Biochemist: One arginine stands out on this target, a bacterial DUF4258 domain-containing protein. It sits in a loop beside another arginine, facing acidic side chains of our antibody Fv.

Target sequence: MDEYEFKIHSFDLLEERKIPKEWIFNTLNLPDKIEYNDDNTVHYIKTILEFGNRYLRVVVNPATKPKKIITFFFDRRIKEI

Starting Fv: VH: QVQLQQSGAELMKPGASVKISCKATGYTLADSNIEWVKQRPGHGLEWIGEILPYSSLTHYNEKFKGKATFTADKSSNTAYMQLSSLTSEDSAVYYCARENMEDYSFFLYWGQGTSVTVSS VL: DIKMTQSPSSMYASLGERVTITCKASQDVKNELNWFQQKPGKSPKTLIYRADKLKDGVPSRFSGSGSGQDYSLTISSLEYEDMGIYYCLQYDHTQDTFGSGTKLEIK

Co-folded model of the target and the binder:
């Protein structure tokens, strides 16, 4: 059972991007794809059916407890998983 | 209001490298894609690629792989593009641009441009 | 890559005239297309985003239309300040592609 918290900057992004927290946590808990980056971040990717089948990428620093949500955005460079 | 301020004009010798900065100032959009665009005299606009500062992701137009390298300093809200092994074909105005993520629109905010001139 | 064919490459028009500039994509770009104006010596300025959405602060005489592969920018009544070069950009695919530009000059 993983616990996540928003980095202060990424908490402000929720309002700016109008992304429901539900979509972020669904992506973290039930990702369609997980990528492990060389910078020691973990990227969780999920297709969001409610938003035109766009791909939400949630970027996490796993090195702390709770894990830190660094950023999240719809990645237009992903066309198929 | 978001403004993108780029570093000043550069006069460079062939074979050198140059680093162009793009600093965002004003409100909002601290974590946004930074797009890079080239404009040669008599040529249109050409997409070079993008950097996503908080995710460490970069995407390059295939034509610019090996030529352009993107970096960012998250604490100063500044993106950089380095051009290596300069030739006369690299003489251009280079723009940065940012998106507005509220409606997932891209290229909404443009920097003023940085002129790079490579002397022969 | 998606090829963007922009027409015309240049044109002359009179004040008050209705002006239309077109972009044709080689594939459906699903309205992921912007229009920009570039005045001499200036950076590009976004006019229209997502095919038909007017950016805040842009005069209402500008409009965008189209879908699929075919897109248009219209200036309903040309004004002197509208002189410049106009570009389209698609951002639906793995590579972003600009149109070649349309130079608009006032008679």
């Amino acid at each position: 059972m993983d616990e996540y918290e928003f980095k202060i900057h990424s908490f402000d992004l929720l309002e700016e991007r109008k992304i429901p927290k539900e979509w972020i946590f669904n992506t973290l808990n039930l990702p369609d794809k997980i990528e492990y980056n060389d910078d020691n971040t973990v990227h969780y990717i999920k297709t969001i059916l409610e938003f035109g089948n766009r791909y939400l990428r949630v970027v996490v620093n796993p090195a702390t407890k709770p894990k830190k949500i660094i950023t999240f955005f719809f990645d237009r460079r992903i066309k198929e998983i | 209001q978001v403004q993108l301020q780029q570093s000043g004009a550069e006069l460079m010798k062939p074979g050198a490298s140059v680093k162009i900065s793009c600093k965002a100032t004003g409100y909002t959009l601290a974590d946004s894609n930074i797009e890079w665009v080239k404009q040669r005299p008599g040529h249109g606009l050409e997409w070079i690629g993008e950097i996503l500062p908080y995710s460490s992701l970069t995407h390059y137009n295939e034509k610019f792989k090996g030529k352009a390298t993107f970096t960012a300093d998250k604490s100063s809200n500044t993106a950089y593009m380095q051009l290596s092994s300069l030739t006369s074909e690299d003489s251009a105005v280079y723009y940065c641009a940012r998106e507005n993520m509220e409606d997932y629109s891209f290229f909404l905010y443009w920097g003023q441009g940085t002129s790079v001139t490579v002397s022969s | 890559d998606i090829k963007m064919t922009q027409s015309p490459s240049s044109m002359y028009a009179s004040l008050g005239e209705r002006v239309t500039i077109t972009c044709k994509a080689s594939q459906d770009v699903k309205n992921e297309l912007n229009w920009f104006q570039q005045k001499p010596g200036k950076s590009p300025k976004t006019l229209i985003y997502r095919a038909d959405k007017l950016k805040d602060g842009v005069p209402s005489r500008f409009s965008g239309s189209g879908s699929g592969q075919d897109y248009s920018l219209t200036i309903s009544s040309l004004e002197y300040e509208d002189m410049g070069i106009y570009y389209c950009l698609q951002y639906d695919h793995t590579q972003d592609t600009f149109g070649s530009g349309t130079k608009l000059e006032i008679k």

Structural biologist: That is Arg76, beside Arg77. HC and LC mark the antibody's heavy and light chains, each numbered sequentially; unmarked residues are the target's. All structures and binding changes here are computed predictions, not observations.

Biochemist: The starting Fv is our template, the best design so far. In CDR-H3, HC Glu102 touches Glu16 and pairs with Lys18. Does HC glutamate 102 to glycine hurt or help?

Structural biologist: Neither, as predicted, so the template stays. Glycine only grazes the target, but HC Met101 gains a backbone hydrogen bond with Phe74, perhaps offsetting the lost salt bridge.

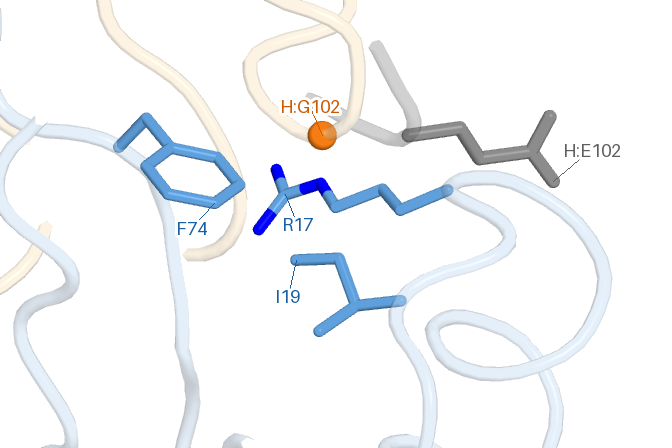
HC glutamate 102 to glycine near Arg17, Ile19 and Phe74, with the old side chain gray, the new residue orange and the target blue. In every panel, a dashed line is a polar contact in that particular model; the text follows the consensus of the predictions, so the two can differ.

Biochemist: HC Tyr54 rests on His9, Ile70 and Thr71. In CDR-L3, LC Asp92 pairs with Lys79, LC Asp96 with both loop arginines, and LC Thr94 brushes that loop. Any benefit from HC tyrosine 54 to asparagine with LC aspartate 92 to asparagine, threonine 94 to asparagine and aspartate 96 to lysine?

Structural biologist: None. It's a large predicted liability, and we drop it. No reliable pose emerges, but removing acids and adding lysine beside a basic loop plausibly causes repulsion.

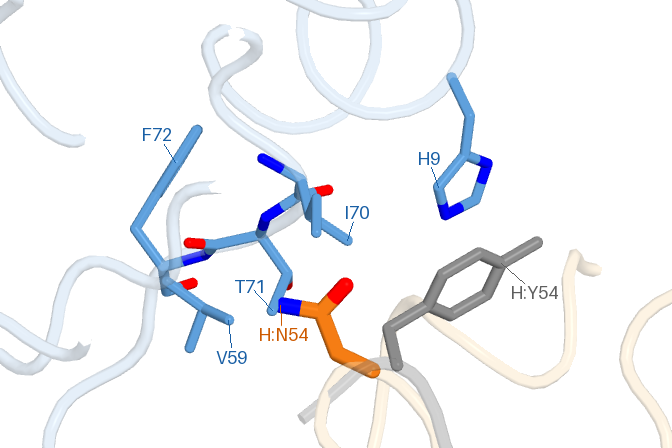
HC tyrosine 54 to asparagine, overlaid on the earlier pose near His9, Ile70 and Thr71.

Biochemist: In CDR-H2, HC Leu52 lies against Phe73. Does HC leucine 52 to tyrosine enhance affinity?

Structural biologist: No, predicted affinity is comparable, so leucine stays. Tyrosine also meets Phe73, but HC Ser56 loses its hydrogen bond to Asp39, possibly cancelling any gain.

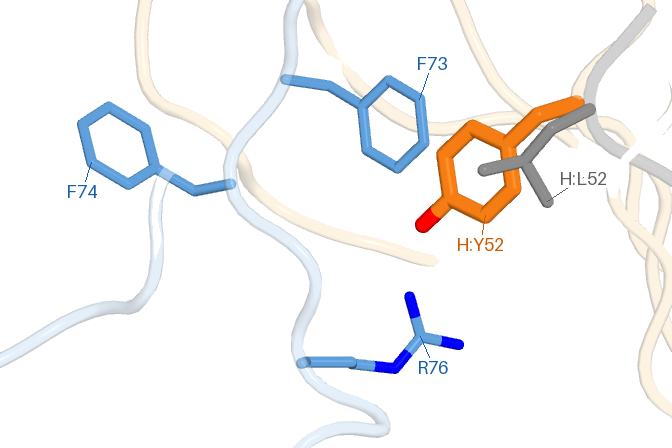
HC leucine 52 to tyrosine beside Phe73, Phe74 and Arg76.

Biochemist: HC His59 touches Arg77, and HC Tyr104 covers Phe51 and Phe74. Is HC histidine 59 to tryptophan with tyrosine 104 to valine a downgrade?

Structural biologist: Yes, a predicted downgrade, which we discard. The pose is uncertain. Valine may cover the phenylalanines poorly, or tryptophan may crowd Arg77.

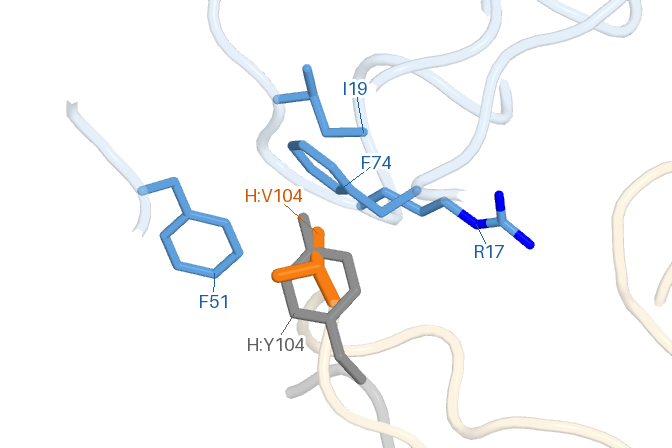
HC tyrosine 104 to valine near Phe51 and Phe74.

Biochemist: HC Glu50 pairs with Arg76 and Arg77, while LC Tyr91 skims Arg76. Does HC glutamate 50 to lysine with LC tyrosine 91 to asparagine favour binding?

Structural biologist: It strongly disfavours predicted binding, so the template stands. There is no dependable pose. A positive charge facing the arginines is again the suspect, though the substitutions aren't separated.

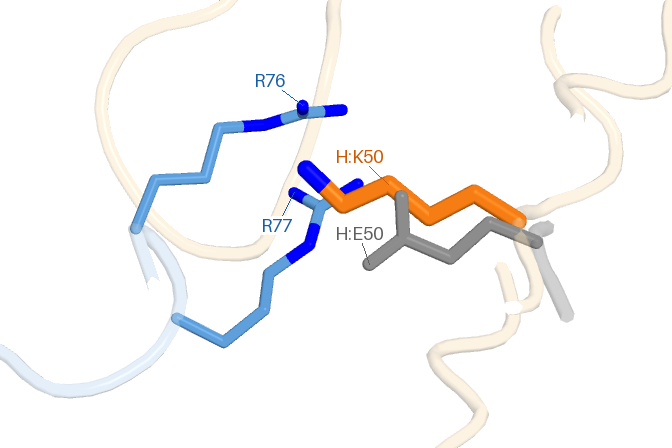
HC glutamate 50 to lysine, overlaid on the earlier pose beside Arg76 and Arg77.

Biochemist: Back to HC Leu52, against Phe73. Does HC leucine 52 to arginine hurt or help?

Structural biologist: Neither, in the model, and we keep leucine. Arginine forms a salt bridge with Asp75 but approaches Arg57 and Arg77, so attraction and repulsion may balance.

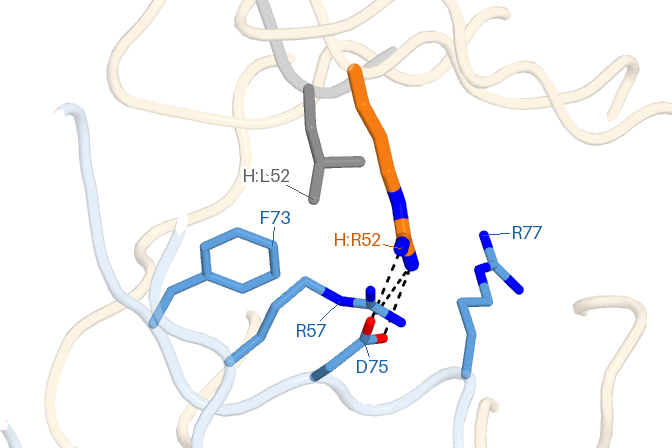
HC leucine 52 to arginine among Arg57, Phe73, Asp75 and Arg77.

Biochemist: HC Ser55 also touches Phe73. Any benefit from HC serine 55 to alanine?

Structural biologist: Yes, a predicted benefit, giving a new template. Alanine keeps that contact, and shedding a hydroxyl probably makes burial against the nonpolar ring less costly.

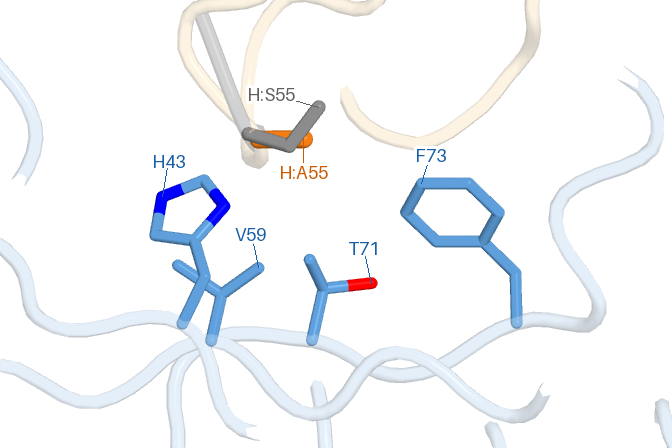
HC serine 55 to alanine near Val59, Thr71 and Phe73.

Biochemist: With HC Tyr104 lying on Phe51 and Phe74, does HC tyrosine 104 to lysine enhance affinity?

Structural biologist: No, predicted affinity is diminished, so tyrosine stays. Lysine finds no stable contact, and HC Glu35 and Glu50 lose their salt bridges to Arg76. The ring likely anchors CDR-H3 on this aromatic patch.

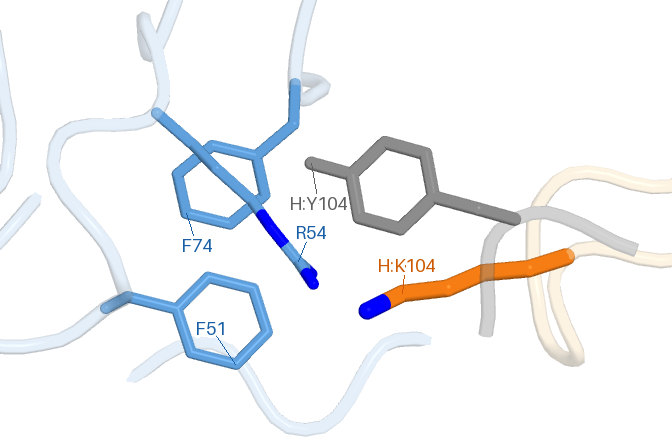
HC tyrosine 104 to lysine near Phe51, Arg54 and Phe74.

Biochemist: Take HC threonine 28 to isoleucine, asparagine 33 to proline and aspartate 103 to glycine, with LC aspartate 52 to serine. None of the old residues holds a lasting contact. Is this a downgrade?

Structural biologist: No, a predicted upgrade, and all four enter the template. The new residues make no lasting contacts either, though HC Leu29 now reaches Leu13 and Glu16. Altered loop shape might contribute, but the contacts don't identify a cause.

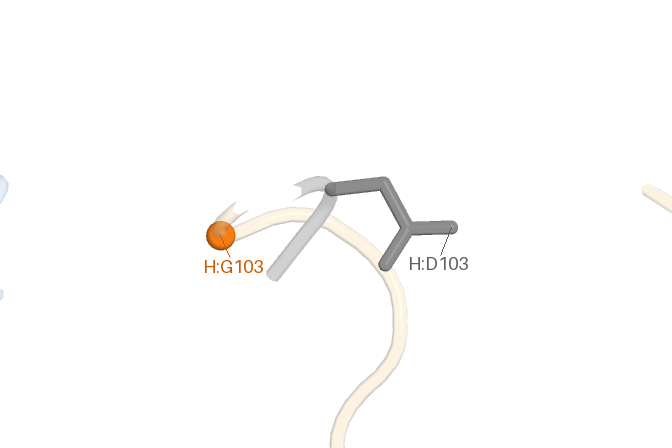
HC aspartate 103 to glycine, with no target residue close enough to draw.

Biochemist: HC Tyr27 grazes Glu16, HC Tyr104 touches Phe51, LC Tyr91 now leans on Arg76, and LC Asp96 pairs with both loop arginines. Does HC tyrosine 27 to phenylalanine and tyrosine 104 to isoleucine, with LC tyrosine 91 to leucine and aspartate 96 to serine, favour binding?

Structural biologist: The set disfavours predicted binding, and we leave it. Phenylalanine has no steady partner, isoleucine still touches Phe51, and leucine adds a backbone hydrogen bond to Arg76. Serine replaces the salt bridges with a hydrogen bond to Arg77. Losing that charge or the ring at HC 104 could explain it.

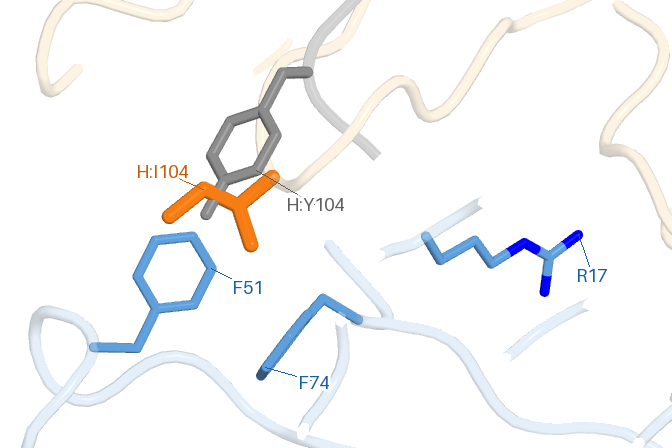
HC tyrosine 104 to isoleucine near Arg17, Phe51 and Phe74, with the old binder overlaid on the new pose.

Biochemist: In CDR-H1, HC Asp31 touches Leu13, pairs with Arg17 and hydrogen-bonds to Thr71. HC Ser56 bonds to Asp39, and HC Leu57 meets His43 and Arg57. Does HC aspartate 31 to asparagine, serine 56 to glycine and leucine 57 to tyrosine hurt or help?

Structural biologist: It hurts predicted binding badly, so the template holds. With no trustworthy pose, lost charge, a missing hydroxyl and added bulk all remain candidates.

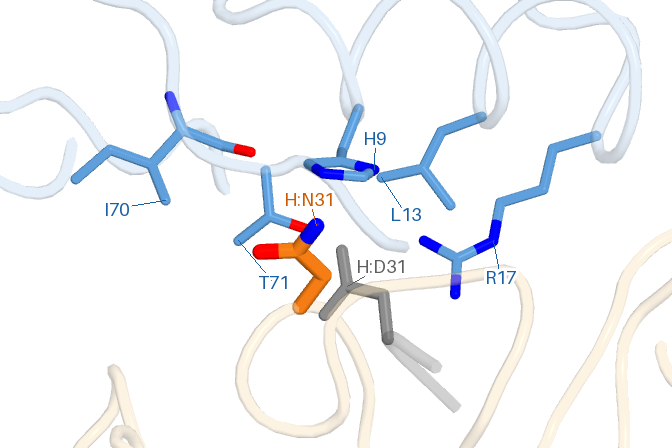
HC aspartate 31 to asparagine near Leu13, Arg17 and Thr71.

Biochemist: HC Leu52 meets Phe73, HC Tyr54 meets His9, Ile70 and Thr71, and LC Tyr91 meets Arg76. Any benefit from HC leucine 52 to isoleucine and tyrosine 54 to glycine, with LC tyrosine 91 to leucine?

Structural biologist: No predicted benefit, no harm, and no new template. Isoleucine keeps Phe73, glycine makes only glancing contacts, and leucine's backbone again bonds to Arg76. The ring at HC 54 seems dispensable, at least in this combination.

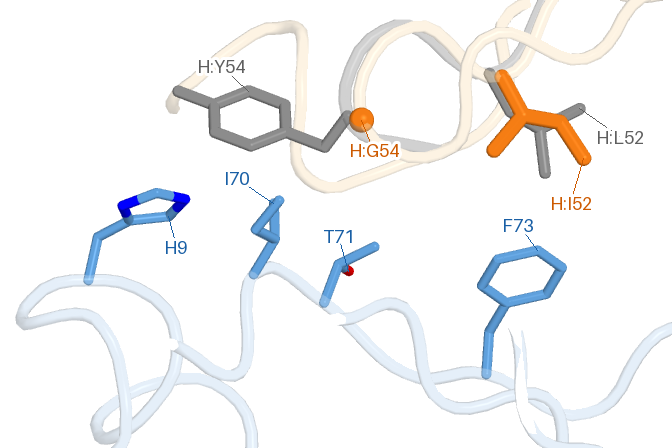
HC tyrosine 54 to glycine and leucine 52 to isoleucine near His9, Ile70, Thr71 and Phe73.

Biochemist: HC Ser32 only brushes Arg17, and HC Leu52 still rests on Phe73. Does HC serine 32 to tyrosine with leucine 52 to phenylalanine enhance affinity?

Structural biologist: Yes, predicted affinity is enhanced, and both join the template. Tyrosine lies against Glu16 and hydrogen-bonds to it, while phenylalanine meets Phe73. Either the longer reach or the ring pairing could help, although tyrosine at HC 52 gives no gain.

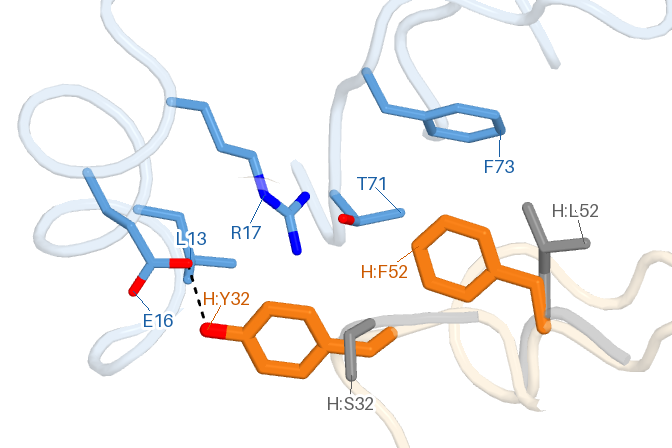
HC serine 32 to tyrosine and leucine 52 to phenylalanine near Glu16, Arg17 and Phe73.

Biochemist: HC Met101 touches Arg17 and Phe73, HC Ser105 has no steady partner, and LC Tyr91 touches Arg76. Is HC methionine 101 to leucine and serine 105 to asparagine, with LC tyrosine 91 to leucine, a downgrade?

Structural biologist: No, a predicted upgrade, and the template takes all three. HC Leu101 keeps methionine's partners, perhaps with less flexibility to lose, and asparagine stays unengaged. LC Leu91 bonds through its backbone to Arg76, but it also does so in losing and neutral trials, so credit is unclear.

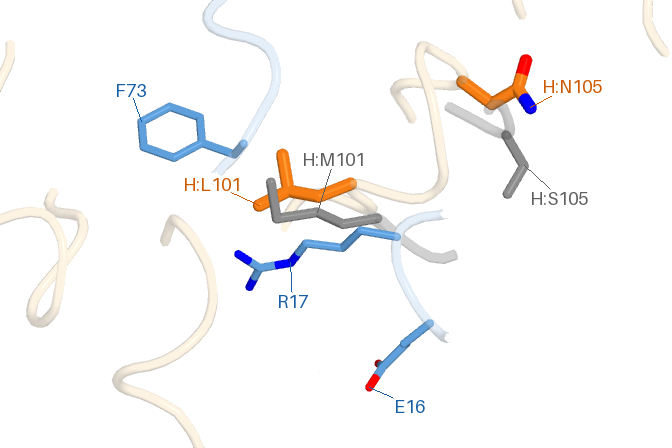
HC methionine 101 to leucine and serine 105 to asparagine near Glu16, Arg17 and Phe73.

Biochemist: HC Ile28 now touches His9, HC Phe52 and Ala55 meet Phe73, and HC Gly103 shares a backbone hydrogen bond with Arg17. Does HC isoleucine 28 to threonine, phenylalanine 52 to leucine, alanine 55 to histidine and glycine 103 to alanine favour binding?

Structural biologist: It strongly disfavours predicted binding, and we reject it. Alanine keeps the backbone bond and reaches Phe51 and Phe74, but the other three lose contact, as does HC Ser56 with Asn37 and Asp39. Leucine at HC 52 is tolerated earlier, so bulky histidine may be displacing CDR-H2.

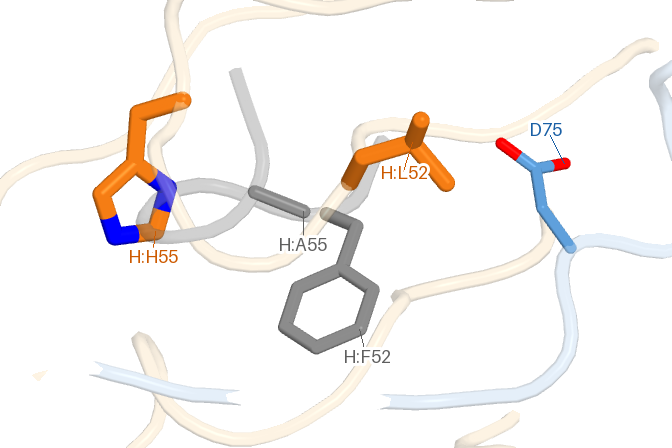
HC alanine 55 to histidine and phenylalanine 52 to leucine near Asp75, with the old binder overlaid on the new pose.

Biochemist: Which design is best overall?

Structural biologist: The template completed by HC Leu101, HC Asn105 and LC Leu91. Its modelled interface is confident, and its predicted binding far exceeds the start's.

Final Fv: VH: QVQLQQSGAELMKPGASVKISCKATGYILADYPIEWVKQRPGHGLEWIGEIFPYASLTHYNEKFKGKATFTADKSSNTAYMQLSSLTSEDSAVYYCARENLEGYNFFLYWGQGTSVTVSS VL: DIKMTQSPSSMYASLGERVTITCKASQDVKNELNWFQQKPGKSPKTLIYRASKLKDGVPSRFSGSGSGQDYSLTISSLEYEDMGIYYCLQLDHTQDTFGSGTKLEIK

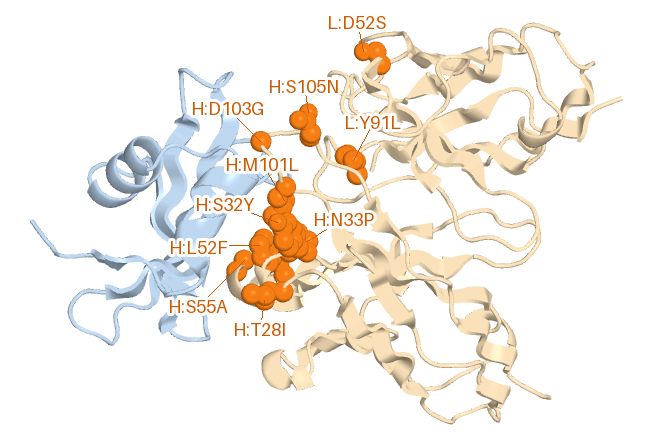
The final complex, target pale blue and binder pale orange, with side chains that differ from the start as orange spheres.

Biochemist: What does this target want?

Structural biologist: The predictions favour acids facing the basic loop: HC Glu35, Glu50 and Glu99 and LC Asp96 around Arg76 and Arg77, and LC Asp92 at Lys79. They favour nonpolar cover for Phe73, from HC Phe52, Leu101 and a small Ala55, and an aromatic HC Tyr104 over Phe51 and Phe74. HC Asp31 and Tyr32 hold the helix carrying Glu16 and Arg17, while HC Ser56 and Leu57 meet Asp39 and His43.

Avoid losing the ring at HC 104. Lysines facing the arginine pair and bulk at HC 55 also look unfavourable, though that evidence comes only from combined substitutions.